# Fitting a nanobody to a STAS/SEC14 domain

The target is a STAS/SEC14 domain-containing protein from Cytophagales, and the sequence here may be one domain of it.

Target sequence: MKADYANFANPVAEVWADALGFAVLRWKPGPRSFPEFQEAMNALLCLIRTLGTGKALAILTGMAPITAEEYQWVLTHWLPRAVVQGQCRYAALVNPTDDIDWQSEVSSRYYTSLPPEYETFADEEAARDWLVRQVVIQSRY

The binder is a nanobody, numbered sequentially along its chain rather than by an antibody scheme.

Starting design: QVQLVESGGGLVQPGRSLRLSCAASGYDVEFFLNAWYRQAPGKQRELVASIDLFGRTNYADSVKGRFTISRDNGKNTVYLQMNSLKPEDTAVYYCNVRPIDYWGQGTQVTVSS

Co-folded model of the target and the binder:
């Protein structure tokens, strides 16, 4: 189990705060329902907002492919809230199981470029090293 | 269900001003890109102005300095302030939202002496 009790856990995911200030989500193996998916993603959003560091780590290793329903909800509901309310700036993705380029998808669908900057990784340590190096410049408080 | 309702169009003399409103329901304007387009008779629909999630705006060259897009998240409404109107601004004006890609029914603006 990661360092502390997860801030959130359900049958399909764990969400917790990394000691370095990252909001982390890890998917568990197995099938998931849409409500379970939404619960985990909303827990991640809450944590991004609470930490306020602008940094998220999604561990997607072995994740069942995103469904069309999940994709549309993420694009039209979850992502804009992570951007506007969470002020997310950098997202590291470990072992995505699909070929969605979220940065490109968001730009083409919204007709404007939006954060976060995404980067994919083959292992968690590389993702964490990348996140540590990112500088989040906040506007005047 | 998403609905966009434009209002504020009309007949005005050159040099005058109009303010268009787009009342949105079924989504929160603050989480989307909202835009005004226009279509003159015999022409293709063209982007006039847009405002994104961060309040960043873009304008067609033909309207820069004269038109201002804005939004009121509390009223869930998007506005287009159109100053120094010219006959060339005569068109049906439509509001639009991305990425969900809905359109209003349009409001006529006619600039004529």
């Amino acid at each position: 189990m990661k360092a502390d009790y997860a801030n959130f856990a359900n049958p399909v995911a764990e969400v917790w705060a990394d000691a370095l200030g990252f909001a982390v989500l890890r998917w568990k193996p197995g099938p998931r329902s849409f409500p379970e998916f939404q619960e985990a993603m909303n827990a991640l959003l809450c944590l991004i907002r609470t930490l306020g560091t602008g940094k998220a780590l999604a561990i997607l290793t072995g994740m069942a492919p995103i469904t069309a329903e999940e994709y549309q909800w993420v694009l039209t509901h979850w992502l804009p809230r992570a951007v506007v309310q969470g002020q997310c700036r950098y997202a590291a993705l470990v072992n995505p199981t699909d070929d969605i380029d979220w940065q490109s998808e968001v730009s083409s669908r919204y007709y404007t470029s939006l954060p976060p900057e995404y980067e994919t990784f083959a292992d968690e340590e590389a993702a964490r090293d990348w996140l540590v190096r990112q500088v989040v410049i906040q506007s005047r408080y | 269900q998403v609905q966009l309702v434009e209002s504020g169009g009309g007949l005005v003399q050159p040099g005058r001003s109009l303010r268009l409103s787009c009342a949105a329901s079924g989504y929160d304007v603050e989480f989307f890109l909202n835009a005004w387009y226009r279509q003159a008779p015999g022409k293709q629909r063209e982007l006039v102005a847009s405002i994104d999630l961060f309040g960043r705006t873009n304008y067609a060259d033909s309207v820069k300095g004269r038109f201002t897009i804005s939004r009121d998240n509390g009223k869930n409404t998007v506005y287009l302030q159109m100053n120094s109107l010219k006959p060339e601004d005569t068109a049906v004006y439509y509001c639009n939202v991305r990425p969900i890609d809905y359109w209003g029914q349009g409001t006529q603006v006619t600039v004529s002496s």

The site on the target combines a helical stretch from T76 to Q85 with a segment from R109 to P115, which runs out of a helix into a loop. It offers nonpolar side chains, a pair of tyrosines and scattered polar groups, and all three nanobody binding loops, CDR1 to CDR3, reach it. Every structure and binding outcome here is predicted, not measured. Each variant is built from and compared with the working design, the best one so far.

## CDR1 and CDR2 along the target's loop

Problem: Is the variant with L53->I and R56->K predicted to bind the target more weakly than the working design, or more strongly?

Solution: Far more weakly, most likely. In the binder's CDR2, L53 rests against target P80, V84, Y110 and L114, while R56 hydrogen-bonds to target T112 and the backbone of S113. Both replacements look mild, yet the variant has no reliable pose. Isoleucine branches closer to the backbone and lysine lacks arginine's broad hydrogen-bonding tip, so either could spoil the fit.

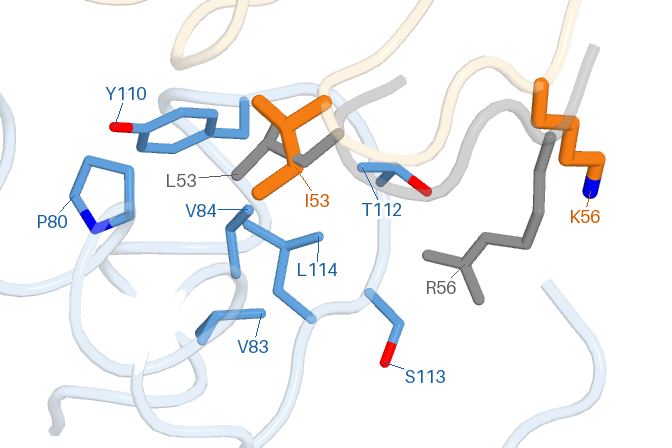
L53->I and R56->K near target P80, V84, Y110, T112, S113 and L114, with old side chains gray, new ones orange and target residues blue. The close-ups each come from a single predicted structure, whose polar contacts are dashed; the text goes by what most predictions agree on, which may be fewer bonds.

Problem: After L33->M and L53->F, is the binder expected to attach to the target better than before?

Solution: No, it is predicted to attach much less well. The binder's L33, in CDR1, normally lies against target Y111 and T112. Both new side chains remain hydrophobic, but no convincing complex emerges, which suggests that shape matters at one or both positions.

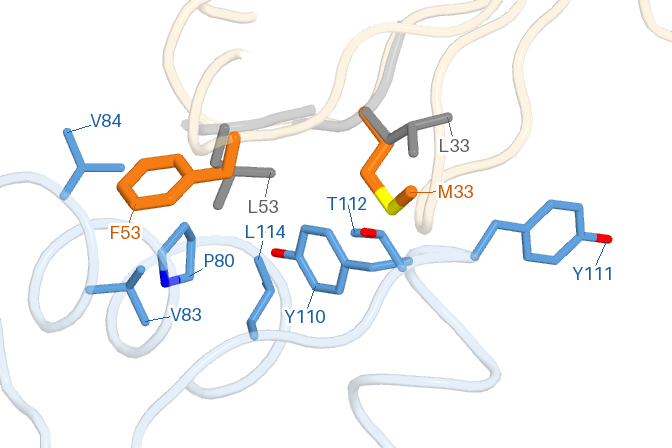
L53->F and L33->M, overlaid on the working design's pose near target P80, V84, Y110, Y111 and T112.

Problem: Do L53->P and F54->G weaken or strengthen the binder's predicted grip?

Solution: They weaken the modelled grip severely. The binder's F54 covers target V83, L114 and P115, extending the nonpolar contact of L53. Glycine removes that ring and proline constrains the backbone beside it, plausibly explaining why the binder finds no settled position.

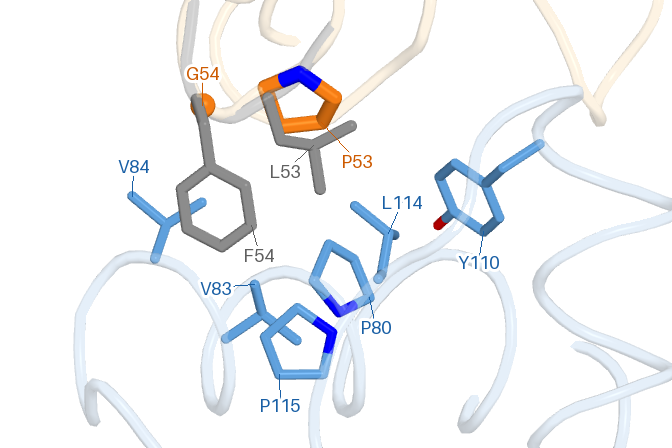
L53->P and F54->G, overlaid on the working design's pose near target P80, V83, V84, L114 and P115.

Problem: If L33->W and F54->Y were adopted, would they be worth keeping?

Solution: No, predicted binding declines sharply. The binder's Y54 keeps the old ring's partners and also reaches target Y141. W33 holds target Y111 but loses T112, and the binder's R98 stops packing against target Y110. The bulky tryptophan may disturb its surroundings, though the tyrosine could share the blame.

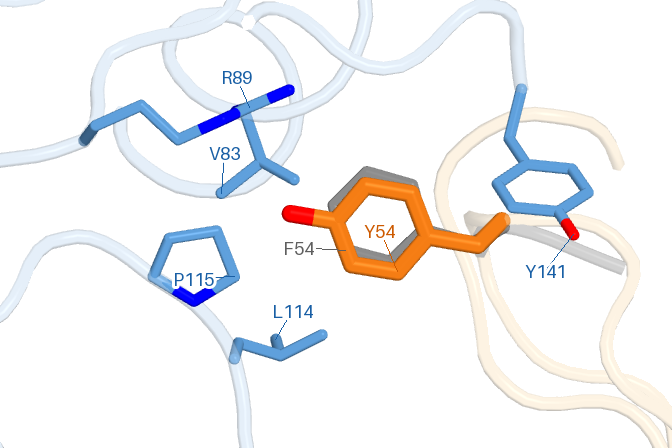
F54->Y beside target V83, L114, P115 and Y141.

Problem: Do D28->S and L33->E compromise recognition of the target?

Solution: Yes, predicted recognition is badly compromised, with no dependable pose. Serine gives up the salt bridge between the binder's D28, in CDR1, and target R81. Glutamate puts a charge where leucine met target Y111 and T112. Burying a charge is generally costly, but this pair cannot separate the two effects.

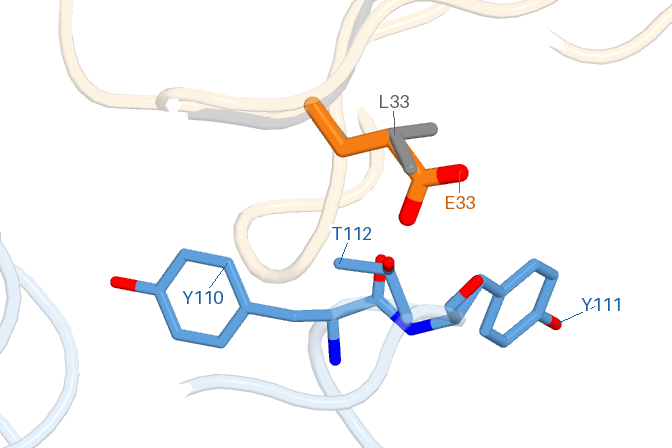
L33->E, overlaid on the working design's pose near target Y110, Y111 and T112.

Problem: Would you expect L33->F and R56->Q to destabilise the complex?

Solution: Yes, it is likely to be greatly destabilised. Phenylalanine brings a rigid ring to the space beside target Y111, and the shorter glutamine may not reach the arginine's partners, target T112 and S113. The binder's placement is too uncertain to show which matters more.

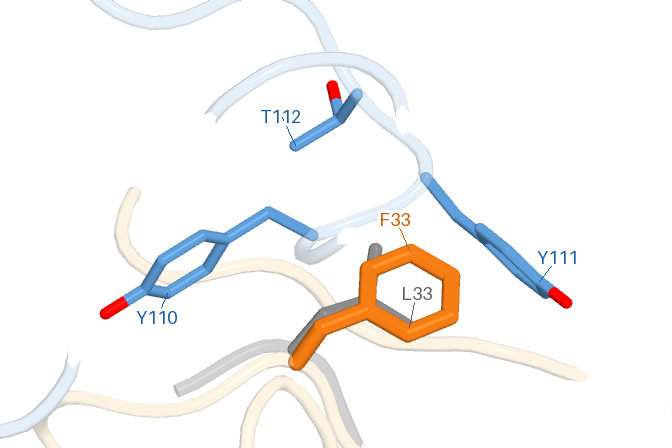
L33->F beside target Y110, Y111 and T112.

## CDR3 and CDR1 around the target's tyrosines

Problem: Is the variant with F32->L and P99->K predicted to bind more weakly or more strongly?

Solution: Much more weakly, most likely, and without a clear pose. The binder's F32, in CDR1, touches target T76, while P99, in CDR3, nestles against target R109 and Y110. Lysine removes proline's backbone constraint and brings a positive charge near an arginine, either of which could unsettle the loop.

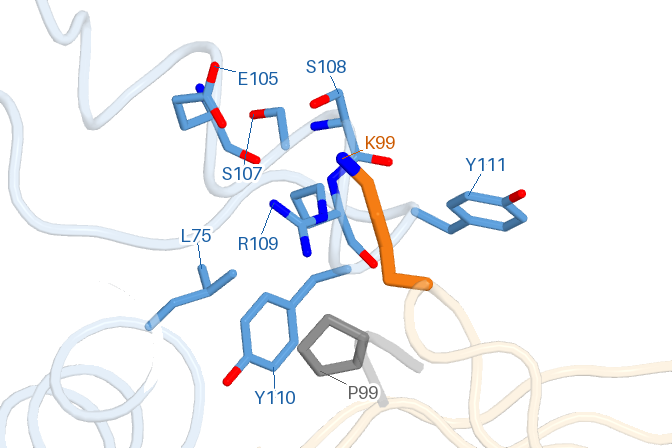
P99->K, overlaid on the working design's pose near target L75, R109, Y110 and Y111.

Problem: After L33->D and R98->A, is the binder predicted to attach better?

Solution: No, the expected attachment is far poorer. The binder's R98, in CDR3, lies along target Y110 and Y111 and hydrogen-bonds to the latter. Alanine can do little of that, and aspartate replaces a nonpolar contact with a charge. Both replacements probably undermine the hold on Y111, and no trustworthy pose remains.

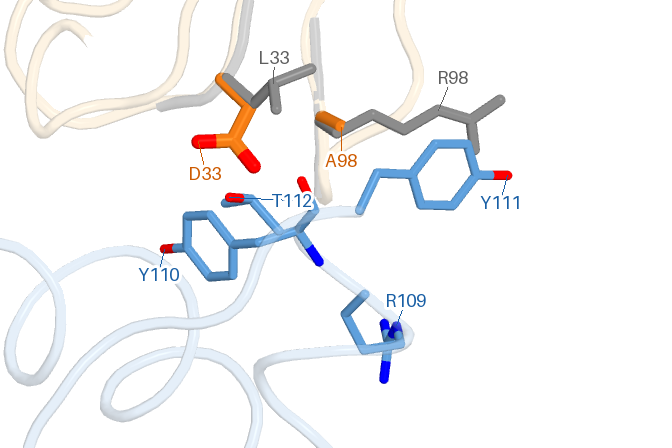
L33->D and R98->A, overlaid on the working design's pose near target Y110, Y111 and T112.

Problem: Do R56->S and P99->E weaken or strengthen the modelled grip?

Solution: They weaken the predicted grip drastically, leaving the pose unresolved. Serine is probably too short to bridge to target T112 and S113. Glutamate might seem a good partner for target R109, but variants with either charge at binder position 99 fare badly, hinting that proline's shape is what counts.

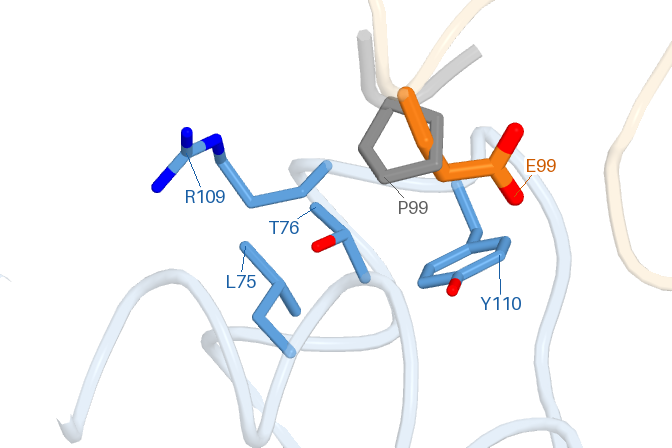
P99->E, overlaid on the working design's pose near target L75, T76, R109 and Y110.

Problem: If F32->L and L33->V were adopted, would they be worth keeping?

Solution: Yes, predicted binding improves, and this variant becomes the working design. The binder's L32 and V33 both meet target Y110, whereas their predecessors touched target T76, Y111 and T112. The binder's P99 gains target L75, while D52, in CDR2, stops packing against target T112 but keeps its hydrogen bond there.

Smaller nonpolar side chains may let CDR1 settle around Y110. F32->L also appears in the unsuccessful variant with P99->K, a reminder that a pair's outcome is no verdict on each member.

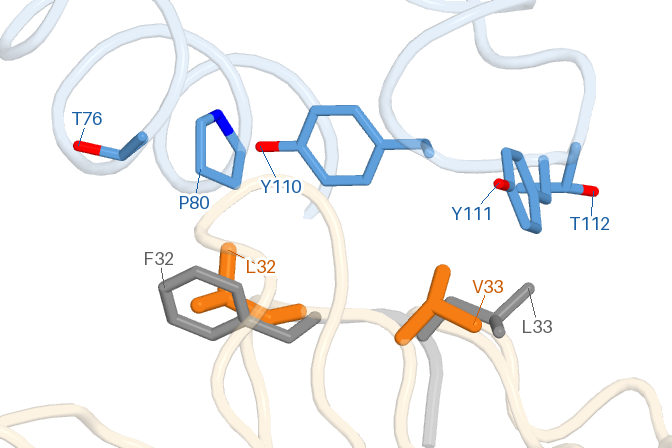
L33->V and F32->L near target T76, P80, Y110, Y111 and T112.

Problem: Do F31->L and P99->Y compromise recognition?

Solution: Yes, the modelled recognition suffers heavily. The binder's F31, in CDR1, spreads across target P80, R81, V84 and Q85. P99 now touches target L75, T76, R109 and Y110, and its backbone hydrogen-bonds to R109. Shrinking the first and enlarging the second may disrupt both anchors, as no credible pose results.

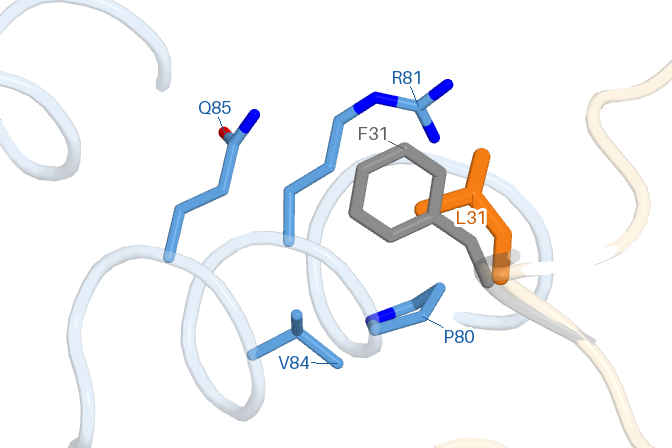
F31->L, overlaid on the working design's pose near target P80, R81, V84 and Q85.

## The helical patch around target P80 and V84

Problem: Would you expect D28->S and F54->L to destabilise the complex?

Solution: No, the complex is likely stabilised, and both replacements join the working design. The binder's S28 makes no lasting target contact, so the salt bridge to target R81 seems dispensable here. L54 keeps target V83 and L114 while releasing P115, and the neighbouring L53 gains target V83. The smaller side chain may let CDR2 sit more snugly. The result also points to L33->E as the likelier culprit in the earlier variant with D28->S.

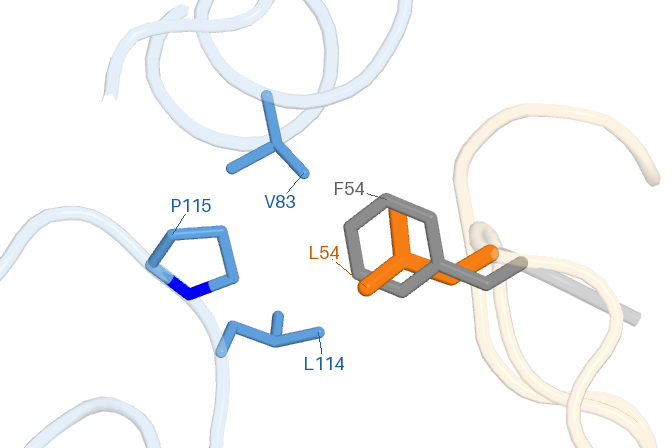
F54->L beside target V83, L114 and P115.

Problem: Is the variant with F31->Y and L53->W predicted to bind more weakly or more strongly?

Solution: More weakly, most likely. The binder's Y31 turns its packing against target Q85 into a hydrogen bond, and W53 adds target L79 to leucine's partners. Binder L32 gains target T76, and D52 gains target L114. However, the binder's D52 and R56 both lose their hydrogen bonds to target T112, and I100, in CDR3, leaves target T76. The larger rings may shift the binder enough to cost more than they add.

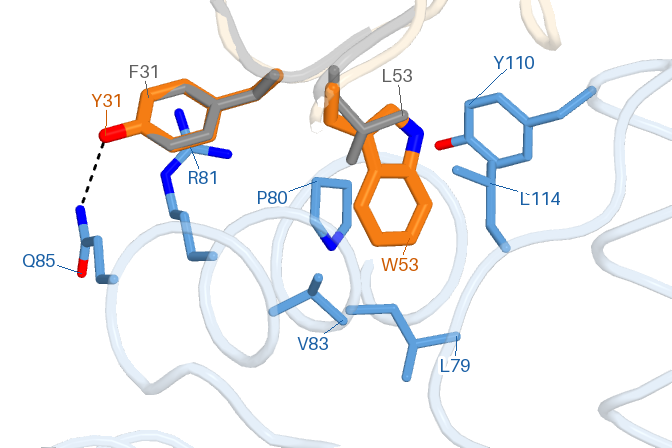
L53->W and F31->Y near target L79, P80, V83, Q85, Y110 and L114.

Problem: After F31->Y and L54->F, is the binder expected to attach better?

Solution: No, it is predicted to attach far less well. The binder's Y31 again hydrogen-bonds to target Q85, and the restored F54 regains target P115. Meanwhile, binder L53 loses target V83 and R56 loses its hydrogen bond to target T112. This fits a preference for leucine at position 54, though these modest shifts do not fully explain so large a drop.

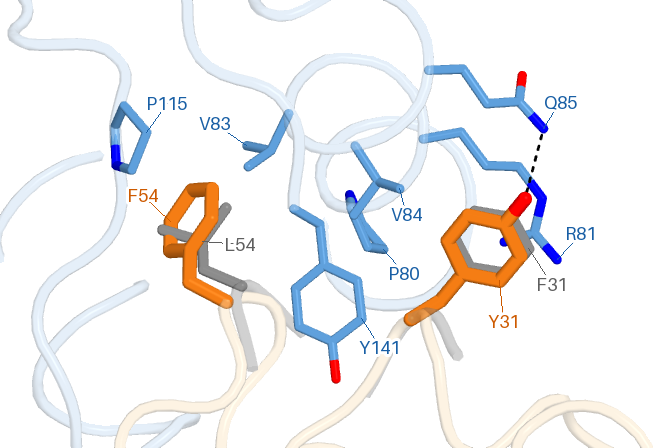
F31->Y and L54->F near target P80, R81, V83, V84, Q85 and P115.

Problem: Do F31->Y and L53->E weaken or strengthen the predicted grip?

Solution: They weaken the computed grip greatly, and no firm pose is found. Glutamate puts a charge where the binder's L53 sits among target P80, V83, V84, Y110 and L114. Since the other variants with F31->Y still dock, a charge in this nonpolar patch is the likelier cause.

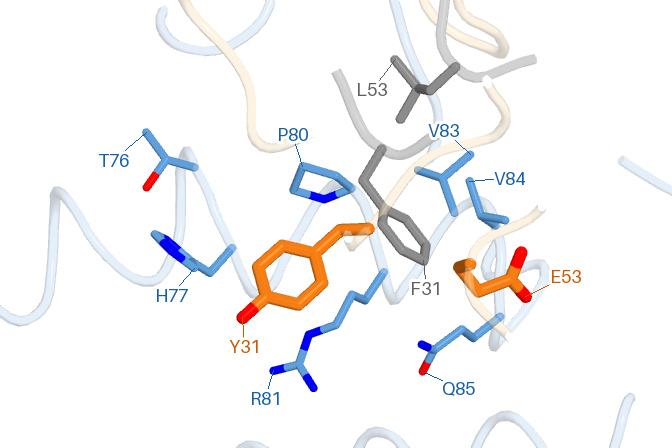
F31->Y and L53->E, overlaid on the working design's pose near target P80, R81, V83, V84 and Q85.

Problem: If F31->L and R98->I were adopted, would they be worth keeping?

Solution: No, predicted binding declines. The binder's L31 retains target P80, R81 and V84 but no longer reaches Q85. I98 still lies against target Y110 and Y111 but cannot make arginine's hydrogen bond. Binder L53 also loses target V83, and P99 loses target L75 and T76, suggesting a generally looser fit.

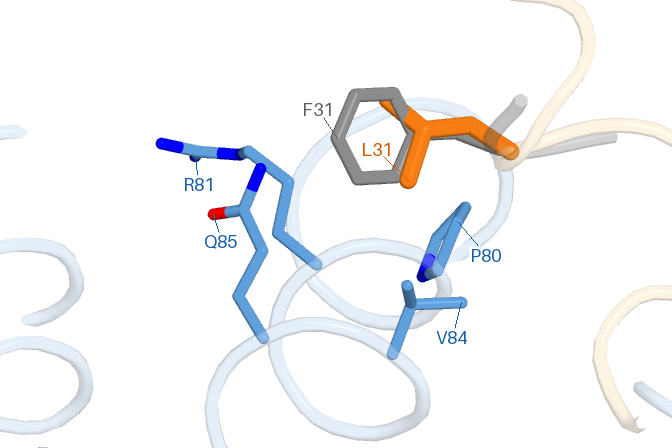
F31->L beside target P80, R81, V84 and Q85.

## The whole interface

The best design carries D28->S, F32->L, L33->V and F54->L. It is predicted to bind far better than the starting design, with a confidently modelled interface.

Final design: QVQLVESGGGLVQPGRSLRLSCAASGYSVEFLVNAWYRQAPGKQRELVASIDLLGRTNYADSVKGRFTISRDNGKNTVYLQMNSLKPEDTAVYYCNVRPIDYWGQGTQVTVSS

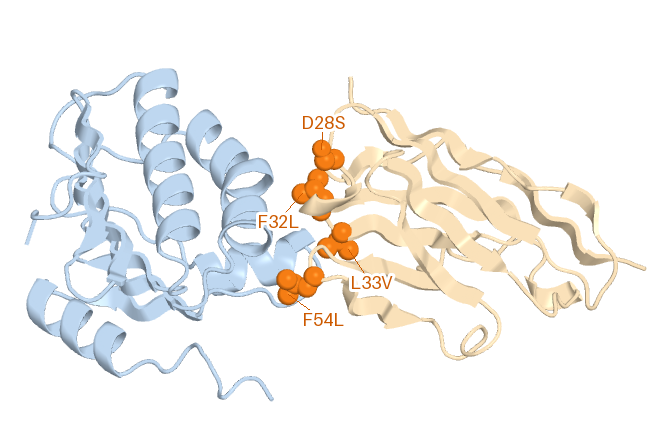
The final complex, with the target pale blue, the binder pale orange and side chains that differ from the start as orange spheres.

Because every variant changes two positions, preferences for single residues remain inferences. On the target's nonpolar patch, the predictions favor phenylalanine at binder position 31, across target P80, R81, V84 and Q85, and leucines at 53 and 54, around target V83 and L114. Against target Y110, they favor compact nonpolar side chains, leucine at 32 and valine at 33.

They also favor keeping the binder's D52 and R56 for hydrogen bonds to the target loop at T112 and S113, R98 for packing and hydrogen bonding at target Y111, and P99 and I100 for the surface around target T76 and R109. The salt bridge to target R81 appears optional.

The predictions argue against charges at binder positions 33, 53 and 99, large rings at 33, 53 and 54, and replacing the arginines at 56 and 98. Above all, they favor close nonpolar packing that leaves the hydrogen bonds to the target's loop intact.